The target is S-adenosylmethionine decarboxylase proenzyme from Bacillota.

Target sequence: MAYSTYGRHITMDLREVAFEKLNDVRFLKEVMYEAAAQCGATVVGESFVQFSPQGVTGVLVLSESHLSIHTYPEEGFAAIDCYTCGYTVDPAVACDYLKAALGGRVVGYRALRRGSGAIEDLTTLHLAAANN

Starting antibody Fv, numbered sequentially along each chain: VH: EVQLVESGGGLVQPGGSLRLSCAASGFTVGDDYMNWVRQAPGKGLEWVSYIFFLSDNGYYADSVKGRFTISRDNAKNSLYLQMNSLRAEDTAVYYCARSKPGSSSAGRLGHWGQGTLVTVSS VL: DIQLTQSPSSLSASVGDRVTITCQASQDIEDYLNWYQQKPGKAPKLLIYDADKLHTGVPSRFSGSGSGTDFTFTISSLQPEDIATYYCQQDKPGTLYTFGGGTKVEIK

The two are predicted to dock like this:
Amino acid sequence: MAYSTYGRHITMDLREVAFEKLNDVRFLKEVMYEAAAQCGATVVGESFVQFSPQGVTGVLVLSESHLSIHTYPEEGFAAIDCYTCGYTVDPAVACDYLKAALGGRVVGYRALRRGSGAIEDLTTLHLAAANN
Amino acid sequence: EVQLVESGGGLVQPGGSLRLSCAASGFTVGDDYMNWVRQAPGKGLEWVSYIFFLSDNGYYADSVKGRFTISRDNAKNSLYLQMNSLRAEDTAVYYCARSKPGSSSAGRLGHWGQGTLVTVSS
Amino acid sequence: DIQLTQSPSSLSASVGDRVTITCQASQDIEDYLNWYQQKPGKAPKLLIYDADKLHTGVPSRFSGSGSGTDFTFTISSLQPEDIATYYCQQDKPGTLYTFGGGTKVEIK
């Protein structure tokens, strides 16, 4: 069925996040697993790396696709993306949890629809529906 | 100082229900990882349940899944364990335990209450 | 679920002896392993976290080591106040937490 290629993809950049949160691979892994659970996704694999002198890159492989984070603790910056296949798992729910758990300020955000032959940028409609 | 005080234990018949409370002080229960751990008389420790900070998702050991519900009330700064369909094997001392996020994992249980005894017997 | 197997289940040693307890995980848990001490009638106390890090206020005679599936807890010189049952516990993210069966330590 062609809708098996349908997906939603959110990218979210945070700034002003505490250094200690962004440089703590244990904490980041915990909150990413919870974010996946919040949106009803199933985790089937993971890869997390703690870099020297600081920084974390982490990916959860979901049955529904992925959730990832890249941190720059010295800048208070995190780049997050969540891609889910289908329409039963909403990546915005995972990103909302991560924003709440990490804190900071959203400085970049895109909501994309993929898989029908074009990548549609639905950010304006998505943010209007979220009522802030 | 961090303190955790469990209450609500007692004698209950099989199939009955009981609600345990854990009153917290020295921190905000909604900001931390909170756990229930039990110990049957003369036996070892068994993890029962936890709840993440900023989350209402509870996680449960298979032995209690579907029968027990973890929750918290931030206004009362308290953690709860609702226990339904109790069985004799649920007889144990139940401990409330806390781990602080940021510099700790959810299961690094640095603070414990003194426990409350639940006895499931006819 | 991740099973933790502690060995031995009990031991007796003299004051001053080196005591070693092992914990084996049924799958790779990296260094997500903690050790607790429980004295009779008391709540457990955290001693070691992240396999080898000493919790605040814990005497230096206690130590831990290992990673992956094989972990060791050591008391370098057993003291009378160390009579207790010791538990390993794993807290790997994305898993349901589990404890080992415990090791009862007694003085000869």

All structures and binding outcomes here came from computation, and none was measured in the lab.

## Trial 1: Heavy-chain Phe53 to Ile

Mutating heavy-chain Phe53 to Ile in CDR-H2 improved predicted binding. The phenylalanine had rested against the target's Phe27, Val31 and Ala101, with a backbone hydrogen bond to target Tyr97. The smaller isoleucine only grazed Tyr97.

Nearby contacts rearranged. Heavy-chain Tyr33 gained packing and a hydrogen bond with target Glu34, and heavy-chain Tyr50 bonded to target Glu30. Meanwhile, heavy-chain Ser55 and Asn57 lost their bonds to Glu34, and heavy-chain Phe52 stopped leaning on Glu30. The benefit may have come from this resettling, since isoleucine itself touched so little. The variant became the parent sequence.

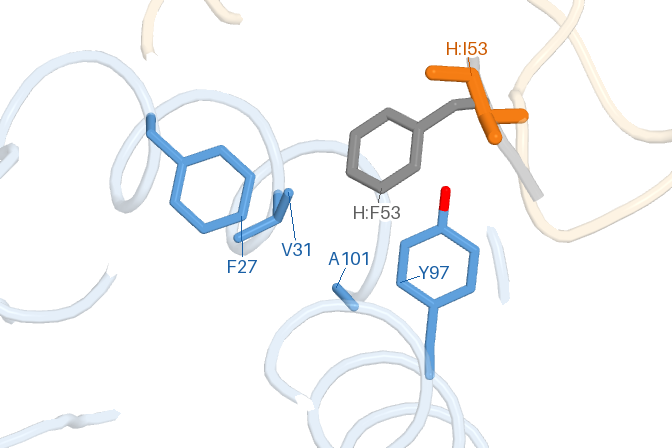
Heavy-chain Phe53 (gray) to Ile (orange), with target Phe27, Val31, Tyr97 and Ala101 in blue. Here and below, any dashes link polar atoms that lie close in one sampled model; the discussion ignores those that don't recur across predictions.

## Trial 2: Heavy-chain Gly30 to Asp

With heavy-chain Gly30 changed to Asp in CDR-H1, the design ranked far lower than the parent sequence. Neither residue held a steady contact with the target, so contacts do not explain the drop. Glycine can adopt backbone angles that other residues find costly, and the loop may have needed that freedom. Gly30 stayed.

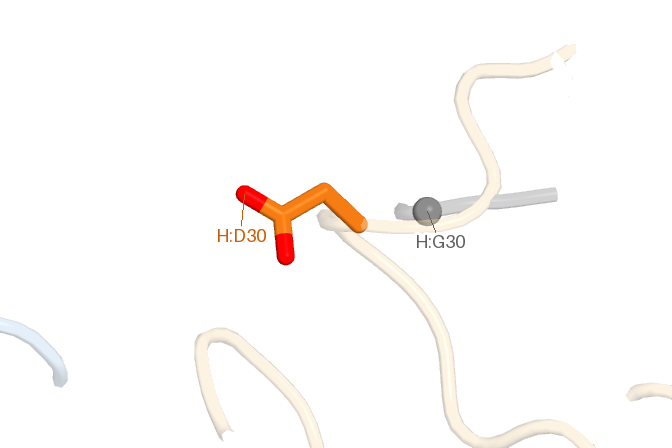
Heavy-chain Gly30 to Asp, with no target residue close enough to draw.

## Trial 3: Heavy-chain Val29 to Phe

The mutation of heavy-chain Val29 to Phe was expected to reduce affinity. This CDR-H1 position had no lasting contact with the target before or after, yet the pose shifted. Heavy-chain Tyr33 switched its hydrogen bond from target Glu34 to target Tyr97, and heavy-chain Tyr50 switched from target Glu30 to Glu34. Heavy-chain Asn57 reached the backbone of target Gln38, while heavy-chain Phe52 lost its packing against Glu34.

The bulkier ring perhaps reshaped the loop and nudged its neighbors into a poorer arrangement. Valine was kept.

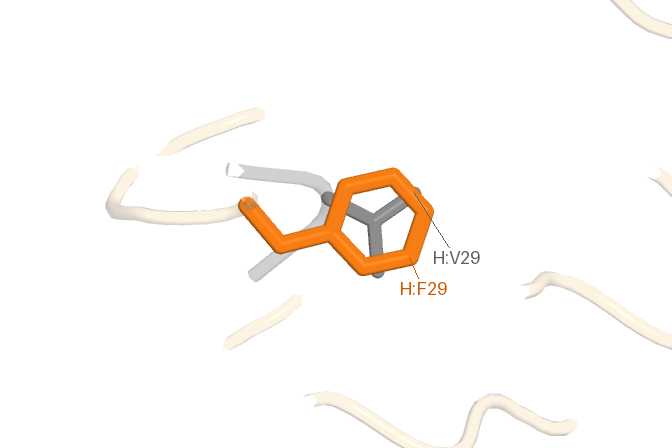
Heavy-chain Val29 to Phe, with the old binder laid onto the new pose and no target residue near enough to show.

## Trial 4: Heavy-chain Thr28 to Asp

Changing heavy-chain Thr28 to Asp sharply reduced predicted binding. The threonine, also in CDR-H1, had not steadily engaged the target, and the variant could not be placed with confidence. No lost contact accounts for this, though extra negative charge may have been unwelcome in a loop that already carried heavy-chain Asp31 and Asp32. The mutation was dropped.

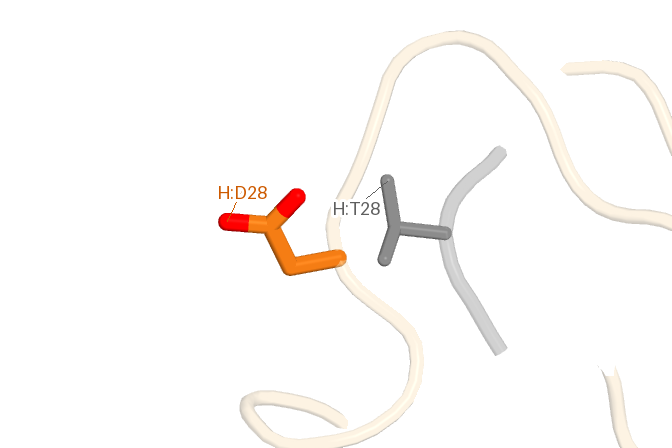
Heavy-chain Thr28 to Asp, with no target residue within drawing range.

## Trial 5: Heavy-chain Tyr50 to Ser

The heavy-chain Tyr50 to Ser variant underperformed badly in silico. At the start of CDR-H2, tyrosine had hydrogen-bonded to target Glu30, whereas serine made no stable contact. Heavy-chain Tyr59 also lost its bond to the backbone of target Tyr33 and its packing against target Ala37.

Serine retains a hydroxyl but has much less reach, and removing the ring may also have left Tyr59 unsupported. The parent sequence stood.

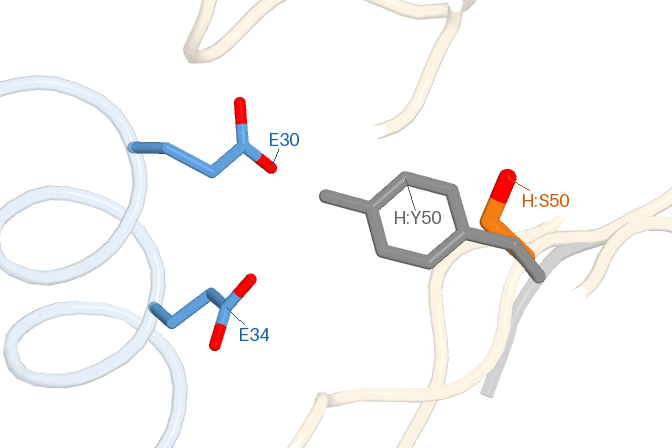
Heavy-chain Tyr50 to Ser, shown with target Glu30 and Glu34.

## Trial 6: Light-chain Tyr32 to Ser

Predicted binding fell steeply when light-chain Tyr32 was mutated to Ser. This CDR-L1 tyrosine had lain against target Arg26, and without it no reliable pose emerged. An aromatic ring offers arginine a broad, electron-rich face, which a small serine presumably could not replace. Tyrosine was retained.

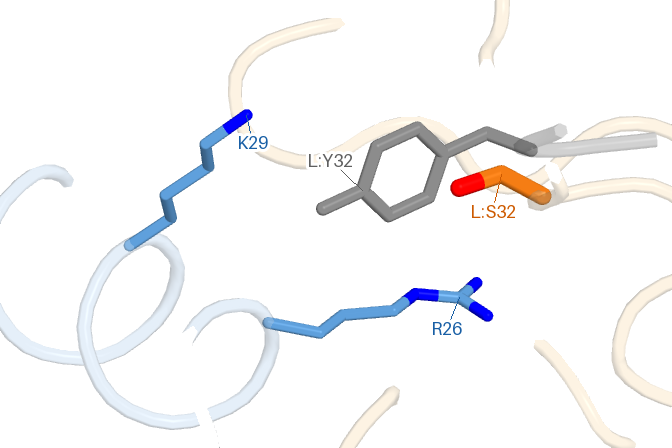
Light-chain Tyr32 to Ser, alongside target Arg26 and Lys29.

## Trial 7: Heavy-chain Asn57 to Phe

Mutating heavy-chain Asn57 to Phe in CDR-H2 was expected to reduce affinity greatly. In the parent sequence, asparagine only brushed target Ala37 and Gln38. With phenylalanine, the position of the antibody became uncertain. A light contact need not mean spare room, and the large ring may have crowded this end of the target helix. Asn57 remained.

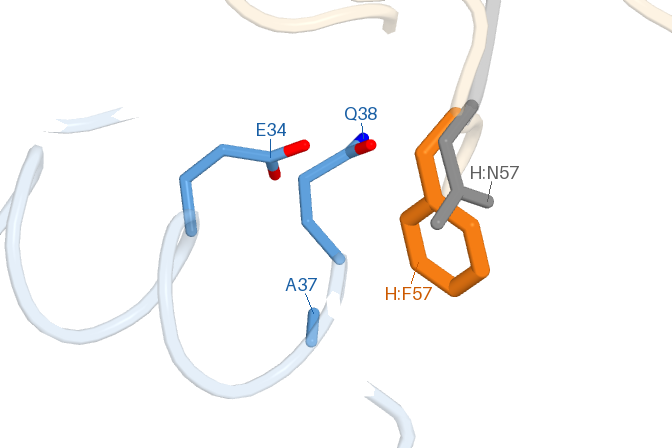
Heavy-chain Asn57 to Phe, with target Glu34, Ala37 and Gln38.

## Trial 8: Light-chain Tyr32 to Asp

Light-chain Tyr32 to Asp ranked far below the parent sequence. In principle, aspartate could pair with the positive charge of target Arg26, where the tyrosine had packed, but the variant yielded no dependable pose. Together with the serine result, this suggested that the ring's size and flat surface mattered more than a complementary charge. The mutation was discarded.

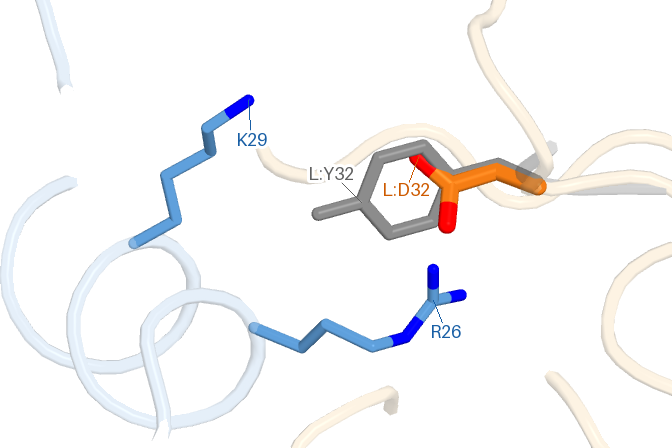
Light-chain Tyr32 to Asp, with the variant laid onto the earlier pose beside target Arg26 and Lys29.

## Trial 9: Light-chain Glu30 to Asn

Replacing light-chain Glu30 with Asn in CDR-L1 caused a large reduction in predicted binding. The glutamate had formed a salt bridge with target Lys29 while sitting near the like charge of target Glu46. A shorter, neutral asparagine would remove both the attraction and the repulsion. The resulting complex was too uncertain to interpret, but the salt bridge was probably worth more than the repulsion cost. Glutamate stayed.

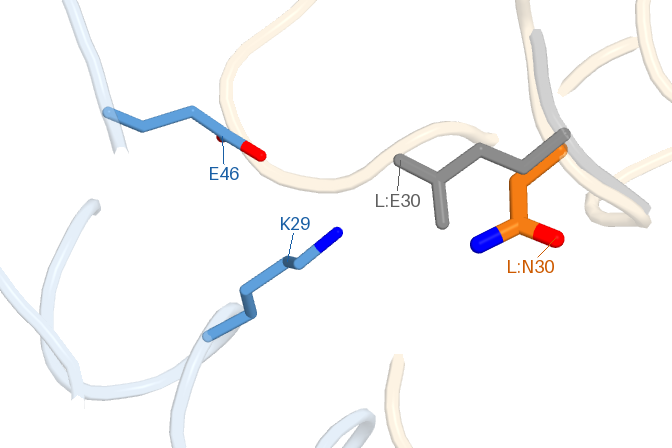
Light-chain Glu30 to Asn, with the variant overlaid on the earlier pose near target Lys29 and Glu46.

## Trial 10: Heavy-chain Ser104 to Lys

Heavy-chain Ser104 to Lys, in CDR-H3, strongly underperformed in silico. Serine had made only glancing contact with target Asp24 and Arg26, and the lysine variant found no convincing placement. Although lysine might have paired with Asp24, its length and its charge so near Arg26 may have outweighed that opportunity. Serine was kept.

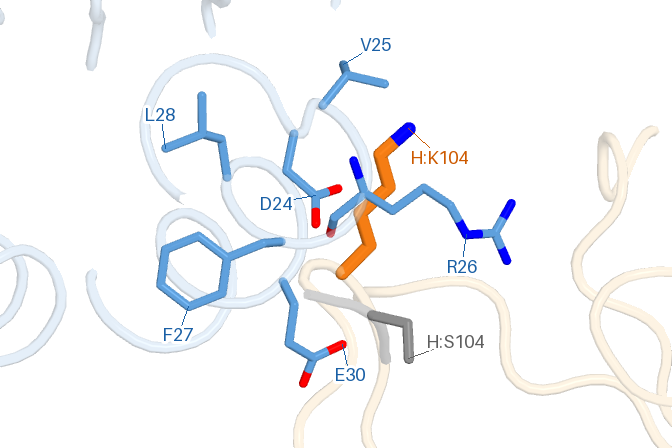
Heavy-chain Ser104 to Lys, with the variant laid onto the earlier pose by target Asp24, Val25, Arg26, Phe27, Leu28 and Glu30.

## Trial 11: Heavy-chain Asn57 to Arg

When heavy-chain Asn57 became Arg, the design ranked much lower. Asparagine's faint contact with target Ala37 and Gln38 gave way to a complex with no well-defined pose, despite acidic target Glu34 nearby. Arginine and phenylalanine differ in chemistry but are both large, so limited space was a plausible explanation for both results. The parent sequence carried on.

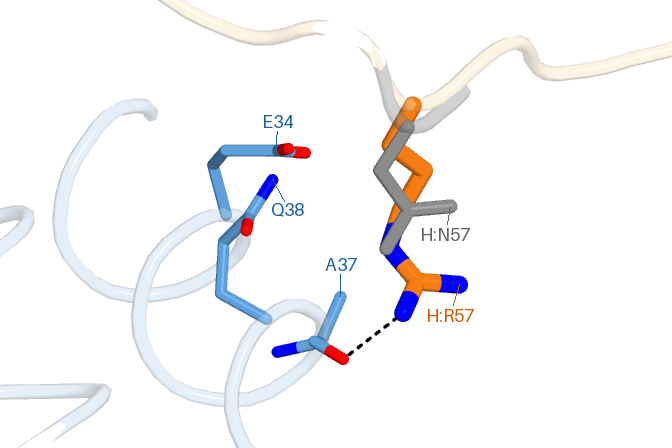
Heavy-chain Asn57 to Arg, next to target Glu34, Ala37 and Gln38.

## Trial 12: Light-chain Tyr97 to Asp

The mutation of light-chain Tyr97 to Asp was expected to reduce affinity substantially. This CDR-L3 tyrosine had just skimmed target Glu30, and the variant's binding mode was unresolved. Aspartate would bring a negative charge toward that glutamate, and losing the ring might also loosen the antibody's own packing. The mutation was not kept.

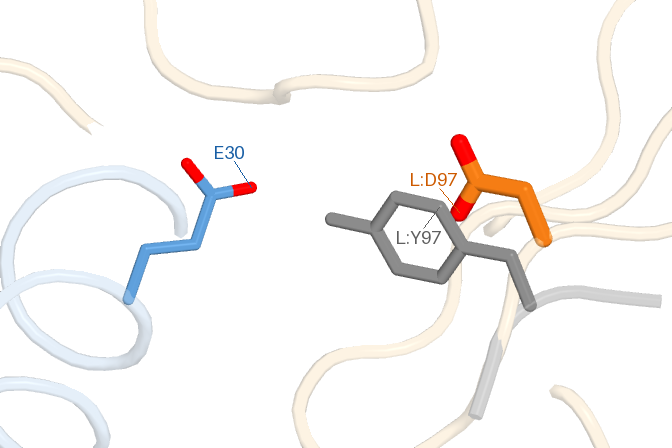
Light-chain Tyr97 to Asp, shown with target Glu30.

## Trial 13: Heavy-chain Tyr33 to Asp

Changing heavy-chain Tyr33 to Asp in CDR-H1 reduced predicted binding by a wide margin. Tyrosine had both packed against target Glu34 and hydrogen-bonded to it, while the aspartate variant could not be positioned reliably. Repulsion was a likely cause, since the new carboxylate would face target Glu30 and Glu34. The parent sequence was unchanged.

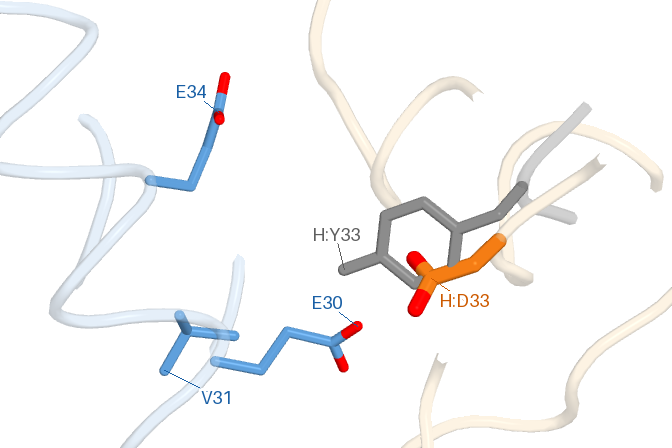
Heavy-chain Tyr33 to Asp, with target Glu30, Val31 and Glu34.

## Trial 14: Heavy-chain Tyr33 to Lys

With heavy-chain Tyr33 mutated to Lys, the design far outperformed the parent sequence in silico. Lysine traded the tyrosine's contacts with target Glu34 for a salt bridge to target Glu30, although it also came near the positive charge of target Arg26.

The pose shifted. Heavy-chain Phe52 left target Ala37 and gained packing against Glu30 and Val31, and heavy-chain Ile53 formed a backbone hydrogen bond to target Tyr97. Heavy-chain Tyr50 lost its bond to Glu30, and heavy-chain Leu54 came away from Tyr97. The contrast with aspartate suggested that a positive charge suited this acidic patch, with the new packing perhaps adding to the gain. Lysine was carried forward.

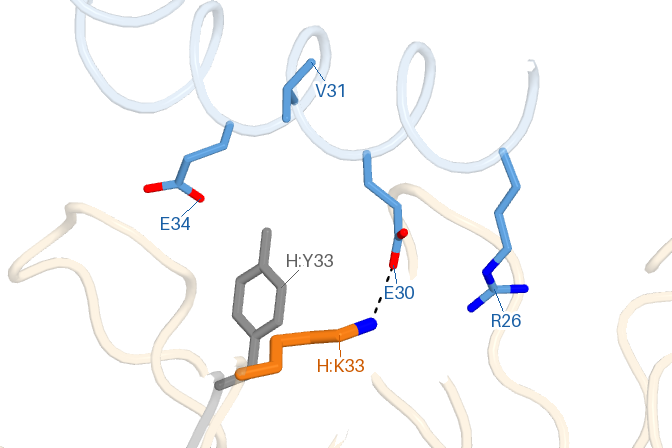
Heavy-chain Tyr33 to Lys, with target Arg26, Glu30, Val31 and Glu34.

## What the predictions favor

The best design combined heavy-chain Phe53 to Ile with heavy-chain Tyr33 to Lys. It ranked far higher than the starting antibody, and its modelled interface was confident.

Final sequence: VH: EVQLVESGGGLVQPGGSLRLSCAASGFTVGDDKMNWVRQAPGKGLEWVSYIFILSDNGYYADSVKGRFTISRDNAKNSLYLQMNSLRAEDTAVYYCARSKPGSSSAGRLGHWGQGTLVTVSS VL: DIQLTQSPSSLSASVGDRVTITCQASQDIEDYLNWYQQKPGKAPKLLIYDADKLHTGVPSRFSGSGSGTDFTFTISSLQPEDIATYYCQQDKPGTLYTFGGGTKVEIK

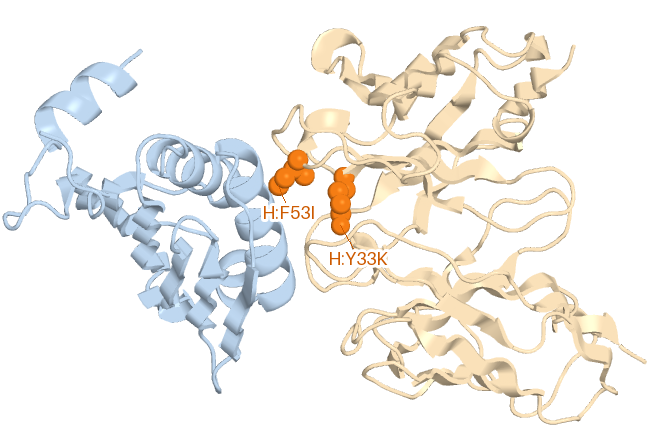
The whole final complex, with the target in pale blue, the binder in pale orange and the side chains that differ from the start as orange spheres.

The predicted interface centered on the target helix running from Arg26 to Gln38. On its acidic side, the predictions favor lysine at heavy-chain 33 to pair with Glu30. They also favor hydrogen-bonding partners for Glu34, supplied in the final design by heavy-chain Ser55, Asn57 and Tyr59. On its basic side, they favor an aromatic ring at light-chain 32 against Arg26 and an acid at light-chain 30 for Lys29. Light-chain Asp91 also formed a salt bridge with Arg26, though it was never varied.

The target's hydrophobic patch was met by nonpolar side chains: heavy-chain Phe52 on Val31 and Tyr97, Leu54 on Ala100 and Ala101, and Pro101 on Phe27. At heavy-chain 53, isoleucine was preferred to phenylalanine.

The predictions argue against acids facing target Glu30 and Glu34, large side chains at heavy-chain 57, lysine at heavy-chain 104, and shrinking heavy-chain Tyr50 or light-chain Tyr32 and Tyr97. They also favor leaving heavy-chain 28 to 30 alone, since each mutation tried there reduced predicted binding even though the original residues had no steady contact with the target.